# Designing a minibinder for a Cyclobacteriaceae histidine kinase

The starting design is a 93-residue helical minibinder that lays its second and third helices against a multi-sensor hybrid histidine kinase from Cyclobacteriaceae, possibly just one domain of it. Every structure and binding outcome here is computed, not measured.

Target: MDQGQKKLYNLVNLEEISGGSQEFINEMIKLFISQAEITIDGFNQAINKKDFATIRDLAHQIKPSIDNIKITTLMPIIREVERLAETEGTSENLALNIDTVNSELEIVIQQLQMELN

Starting design: GRRREEIIREAFREIERIREKIQRAIDGEDGYDPDVGEEVAREIQEIARAVARFMDDDDEDKQELIDQLFDLVSLLLALRRLIRRLRERRRRR

Folding the sequences together gives this model.
């Protein structure tokens, strides 16, 4: 399907191990979308509560999937969220970086949902 | 429910068994076996399908299983790339 918008991810790693199974790729995509939606909601709730430990844990937990599907623009930002939450949680930069992560994840979710349709 | 908890426990046990299988292959204990990679990919798919079908999105166990499934994918990729390098090394001598 021809897409008019640049993809923020690359599925080559999943394709490499799928053995040609589109069902495998689709299931992993669905799991990533679930994880991304939970992460967005979790960041929003945790920043409001100033629960910096939860922010750090959420940022840490999503890195394997971000790396696997090569959302390369997001990786440095998620690492900065993790760092700020650990050492400088009250910094205005933490909230700004969370906003950026959430915006990028929302775009990726939309793009991945189109892959499933 | 009680059935859901048993599915979750089975998924974690299977992930750990698969992780150990891949790690032994990477460490060179079992040597090269091309069938292991295909078998592991199928096993990962079965776990992913079960997690997607039977677990609510807001379940903390689901998020941990997703994290571990992507870790398994990365580990399997590492094994496949190691096998490729070993084949190239033998051809170059």
């Amino acid at each position: 399907m021809d897409q008019g918008q640049k993809k923020l991810y690359n599925l080559v790693n999943l394709e490499e191990i799928s053995g040609g199974s589109q069902e495998f790729i689709n299931e992993m995509i669905k799991l990533f979308i679930s994880q991304a939606e939970i992460t967005i909601d979790g960041f929003n709730q945790a920043i409001n509560k100033k629960d910096f430990a939860t922010i750090r844990d959420l940022a840490h937990q999503i890195k394997p999937s971000i790396d696997n599907i090569k959302i390369t623009t997001l990786m440095p930002i998620i690492r900065e969220v993790e760092r700020l939450a650990e050492t400088e949680g009250t910094s205005e930069n933490l909230a700004l970086n969370i906003d950026t992560v959430n915006s990028e994840l929302e775009i990726v979710i939309q793009q991945l949902q189109m892959e499933l349709n | 429910g009680r059935r859901r908890e048993e599915i979750i426990r089975e998924a974690f046990r299977e992930i750990e068994r698969i992780r150990e299988k891949i790690q032994r292959a990477i460490d060179g204990e079992d040597g090269y076996d091309p069938d292991v990679g295909e078998e592991v990919a199928r096993e990962i798919q079965e776990i992913a399908r079960a997690v997607a079908r039977f677990m609510d999105d807001d379940d903390e166990d689901k998020q941990e299983l997703i994290d571990q499934l992507f870790d398994l994918v990365s580990l399997l990729l590492a094994l496949r790339r190691l096998i490729r390098r070993l084949r190239e090394r033998r051809r170059r001598r």

On binder helix 2, I44 and Q45 rest on target F24, and V51 on target L31. On helix 3, F70 sits among target M28, F32, P64, S65 and N68, while R80, R81 and R84 form salt bridges with target E16. Each mutant is made from the running best and compared with it.

## The middle of helix 3 and its neighbours

Problem: What does F70M/V73E do to the starting design?

Solution: It is predicted to bind far more weakly. Binder M70 loses the ring's contacts with target M28, P64 and N68. E73 leaves target I17 and hydrogen-bonds to N68, but places a charge against nonpolar M28. Either mutation could be costly.

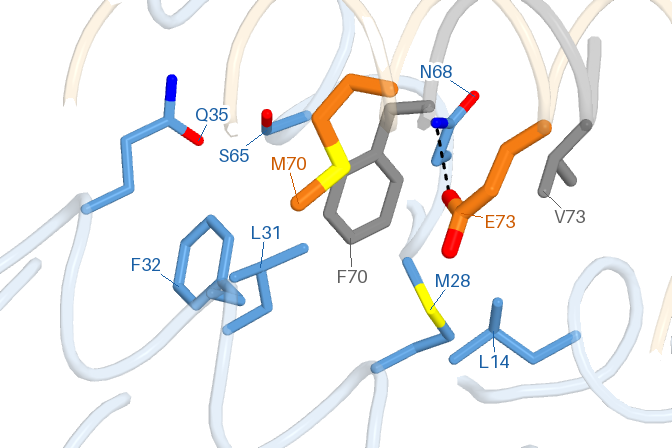
F70M/V73E near target M28, F32 and N68, with old side chains gray, new ones orange and target residues blue. Each close-up shows one of several predicted models, with close polar atoms joined by dashes; the text goes by what most predictions agree on, which may be fewer bonds.

Problem: How does I44Q/D67Q/F70Q/V73M fare?

Solution: By the model, it is much less likely to bind. It has no reliable placement, so its contacts cannot be read. Plausibly, polar glutamines are poor substitutes for binder I44 and F70, which covered hydrophobic target residues.

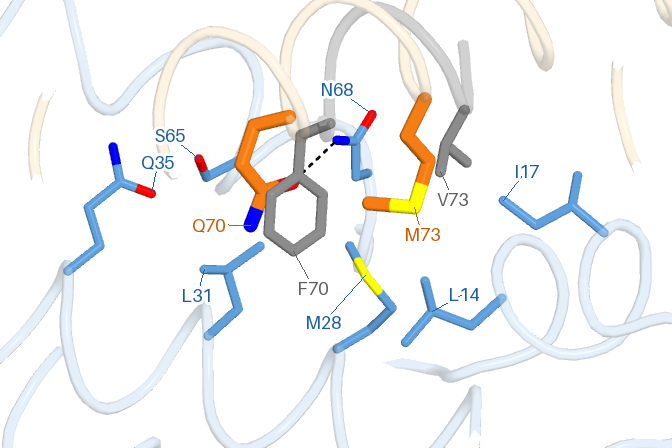
F70Q/V73M near target I17, M28 and N68.

Problem: What about S74N/R80K, further along helix 3?

Solution: This mutant is predicted to bind more tightly and becomes the running best. Binder S74 only grazed target N68, whereas the longer N74 hydrogen-bonds to it and to the backbone of P64. K80 trades the salt bridge with target E16 for a backbone hydrogen bond. Asparagine's reach is an appealing explanation, but neither mutation is tested alone.

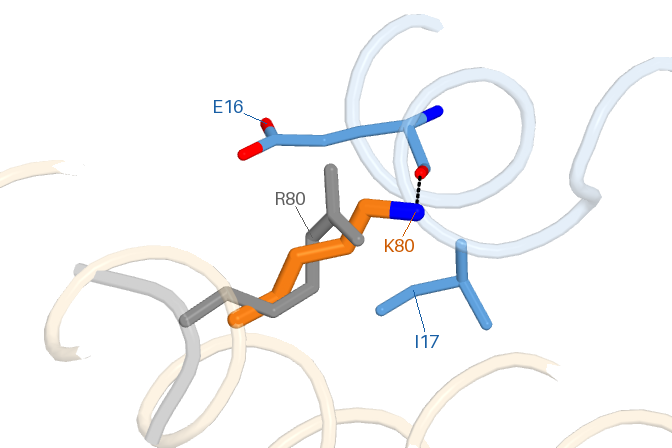
R80K beside target E16 and I17.

Problem: Where does D57P/F70W/N74D/L77V lead?

Solution: Predicted binding is about the same, so the running best stays. Binder W70 keeps much of the old site and reaches target L14 and I69. However, D74 loses both hydrogen bonds, P57 drops one to target S34, and V77 retains only target N13. Gains and losses may cancel.

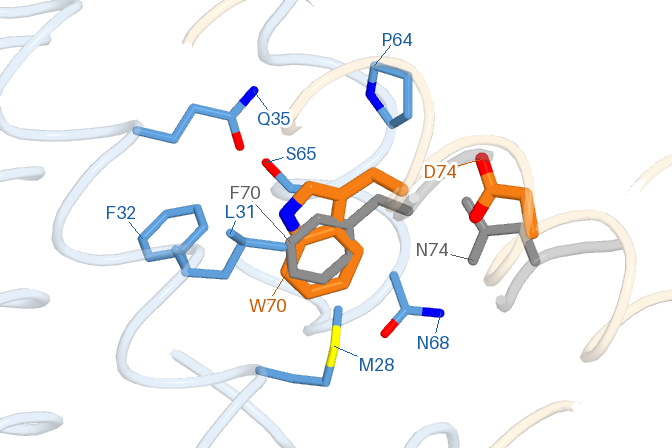
F70W/N74D near target M28, F32, P64 and N68.

## The two ends of helix 3

Problem: What follows from E64D/V73A/L76R/R84S?

Solution: The mutant is predicted to bind much worse. Binder D64 loses the hydrogen bond to target Q61, and S84 the salt bridge to E16. R76 puts a charged residue where leucine covered target I17, while A73, like the valine, makes only light contact. The loss cannot be assigned to one mutation.

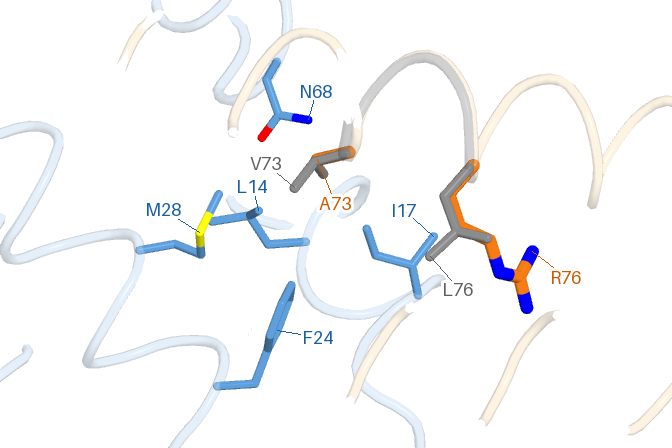
V73A/L76R near target L14, I17 and F24.

Problem: And reversing a charge with E64K?

Solution: Predicted binding hardly changes, and the mutation is not kept. Binder K64 gives up target Q61, while binder Q63 gains a hydrogen bond to target S34. The bond from position 64 appears dispensable.

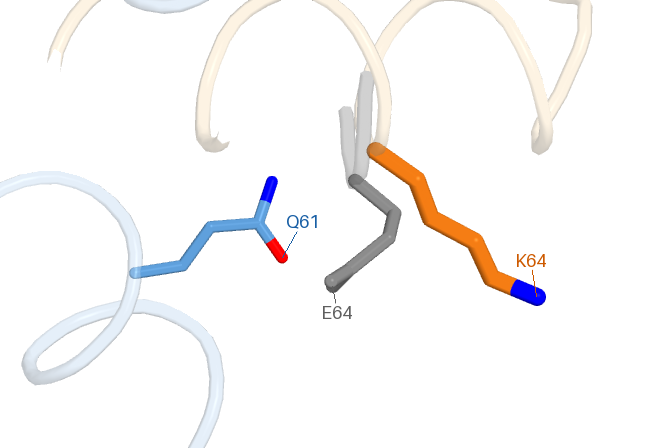
E64K beside target Q61.

Problem: How do two phenylalanines, R49F/L77F, compare with the running best?

Solution: They are predicted to bind worse. On helix 2, F49 rests on target E23, F24 and E27 but cannot form arginine's salt bridge with E23. F77 loses target I17, and nearby binder R81 loses its bonds to N13 and E16. Bulky rings may suit these acidic edges poorly.

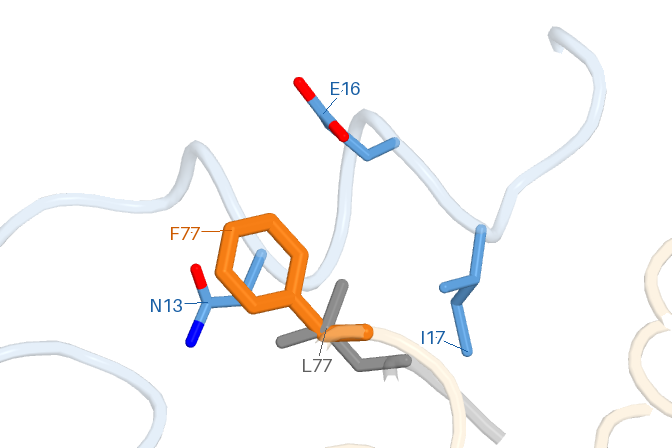
L77F beside target N13, E16 and I17.

Problem: What happens with E64N/L69R/L77D/K80Q?

Solution: Binding is far less likely, by the model, which finds no convincing arrangement of the two proteins. One can only infer why: binder D77 would bring a negative charge toward target E16 as K80's positive charge disappears, and R69 would lie near hydrophobic target M28 and L31.

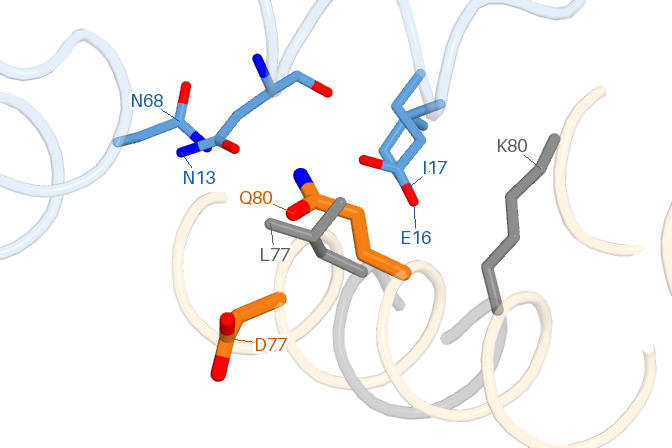
L77D/K80Q laid onto the earlier design's pose, near target N13, E16 and I17.

Problem: What does L77V do by itself?

Solution: It is predicted to bind better and is carried forward. Leucine touched target N13, E16 and I17, whereas valine keeps only N13. Meanwhile binder V73 regains target I17, A52 meets L31, and Q45 bonds to the backbone of S18, though K80 loses its hydrogen bond. A smaller side chain may let the helices settle closer, a benefit perhaps masked in the earlier combination.

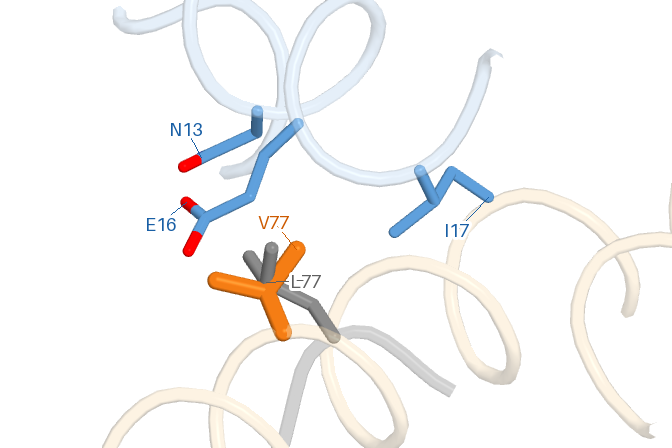
L77V beside target N13, E16 and I17.

## Helix 2 and the hydrophobic centre

Problem: What is the effect of A52L on helix 2?

Solution: Predicted binding stays level, and alanine remains. Binder L52 adds target K30 to alanine's contacts with E27 and L31, but binder Q45 exchanges target S18 for E27. Extra contact brings no evident gain.

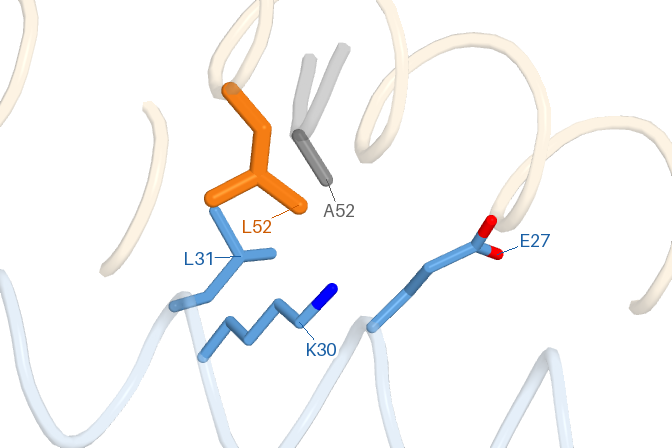
A52L beside target E27, K30 and L31.

Problem: And the same mutation within G37L/Q45T/A52L/D67Q?

Solution: The model makes this mutant more likely to bind, and it becomes the running best. Binder T45 abandons glutamine's backbone bonds to target I17 and S18 and lies against E23 and E27, while binder A41 and I44 settle on target F24. L52 covers target K30 and L31, Q67 adds P64 to its Q61 contact, and L37 makes no lasting contact. Since A52L alone was neutral, the gain probably needs one or more of the others, perhaps by reseating helix 2.

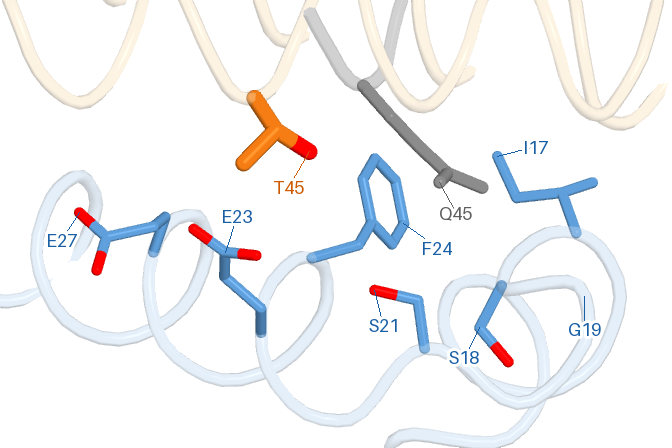
Q45T near target S18, E23, F24 and E27.

Problem: Back on helix 3, what does F70I do?

Solution: It is predicted to bind more weakly. Binder I70 touches target L31 and Q35 instead of the ring's site among M28, F32, P64, S65 and N68. This single mutation suggests that hydrophobicity is not enough: the site seems to need a large, flat side chain.

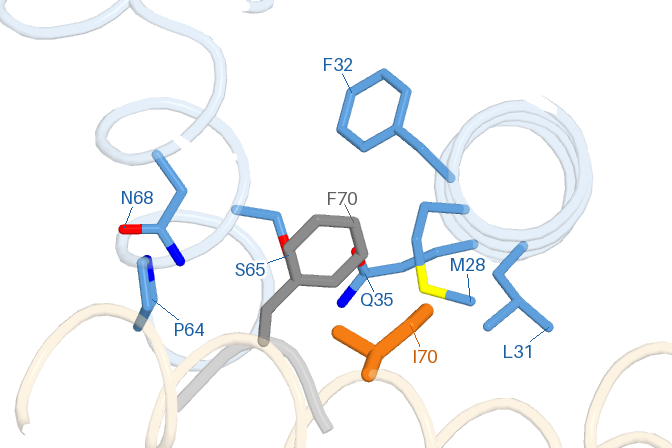
F70I near target M28, L31, F32 and P64.

Problem: How does G1S/V73A compare?

Solution: The prediction is essentially unchanged, and neither mutation is kept. Binder position 1 stays clear of the target. V73 rested on target I17, F24 and M28, while A73 only brushes this area. The contacts do not explain why that costs so little.

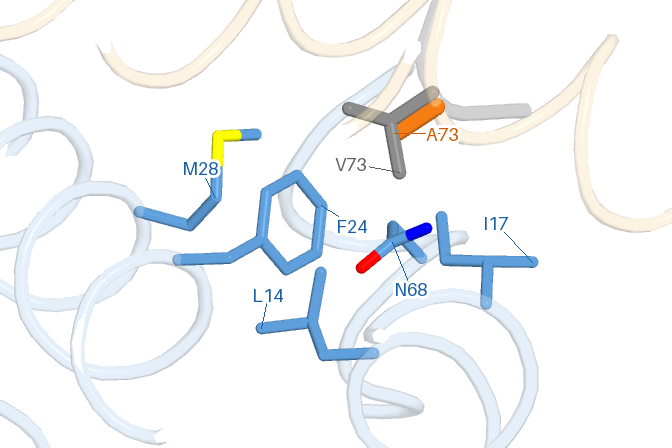
V73A near target I17, F24 and M28.

Problem: What if the pair is A41V/V73A?

Solution: Again predicted binding is similar, and the running best stands. Binder V41 touches target F24 as alanine did, and A73 again makes light contact. Both positions seem to accept either small nonpolar residue, so the earlier loss with E64D/V73A/L76R/R84S probably arose elsewhere than position 73.

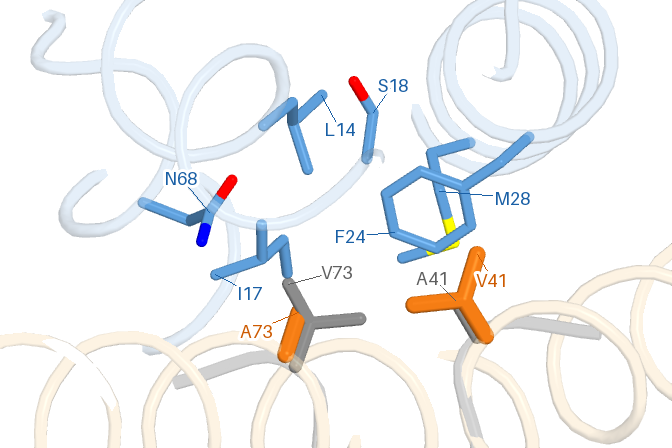
A41V/V73A near target I17, F24 and M28.

Problem: What comes of I44K/A48K on helix 2?

Solution: Much weaker binding is predicted. Binder K44 no longer holds target F24, and K48 lies on F24 where alanine met L31. Binder A41 and T45 lose contacts too. Long, charged side chains probably disrupt this snug hydrophobic patch.

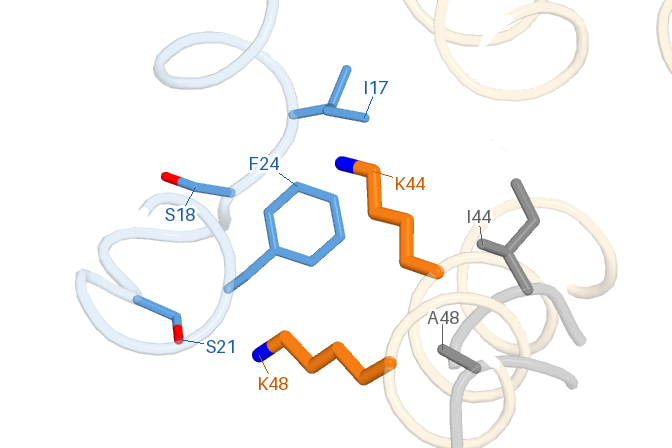
I44K/A48K near target I17 and F24, with the old binder laid onto the new pose.

Problem: How does R49K/V73K/V77N/R81H fare?

Solution: It is predicted to bind worse. Binder K49 preserves the salt bridge to target E23. K73 and N77 both hydrogen-bond to the backbone of target N13, but K73 brings charge among L14, I17, F24 and M28, and N77 loses I17. H81 forfeits arginine's bonds to target N13 and E16. The new hydrogen bonds apparently do not repay these costs.

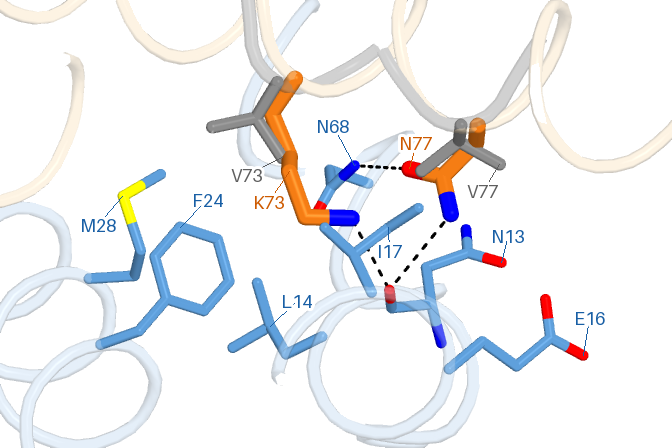
V73K/V77N near target N13, I17, M28 and N68.

## What the target wants

The best design overall carries G37L/Q45T/A52L/D67Q/S74N/L77V/R80K. It has a confidently modelled interface and is predicted to bind far better than the start.

Final design: GRRREEIIREAFREIERIREKIQRAIDGEDGYDPDVLEEVAREITEIARAVLRFMDDDDEDKQELIQQLFDLVNLLVALKRLIRRLRERRRRR

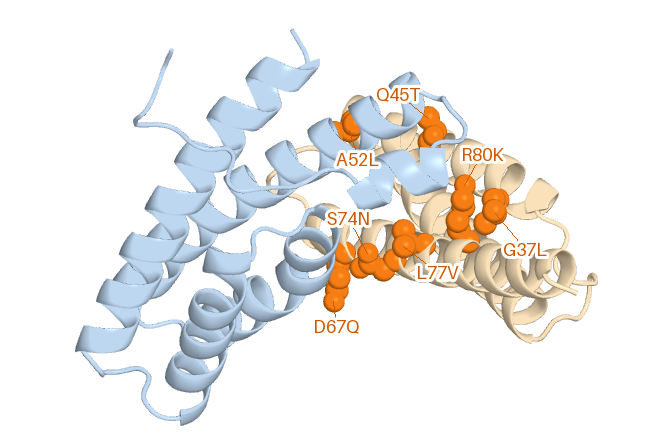
The final complex, with the target pale blue, the binder pale orange and side chains that differ from the start as orange spheres.

The predictions favor a large aromatic residue at binder position 70, against target M28 and F32. Phenylalanine serves, and tryptophan is tolerated in one combination. Around it they favor nonpolar residues over target I17, F24 and L31: isoleucine at 44, leucine at 69 and 76, and small side chains at 41, 48 and 73. At 77, valine is preferred to leucine.

At the rim, they favor asparagine at 74 for target P64 and N68, and positive residues at 49, 80, 81 and 84 facing target E23 and E16. T45, L52 and Q67 are supported only as part of a group, and position 64 is permissive.

The changes to avoid are a non-aromatic residue at 70, charges in the hydrophobic centre, and loss of the rim's positive residues, although the last two lessons rest on combined mutations.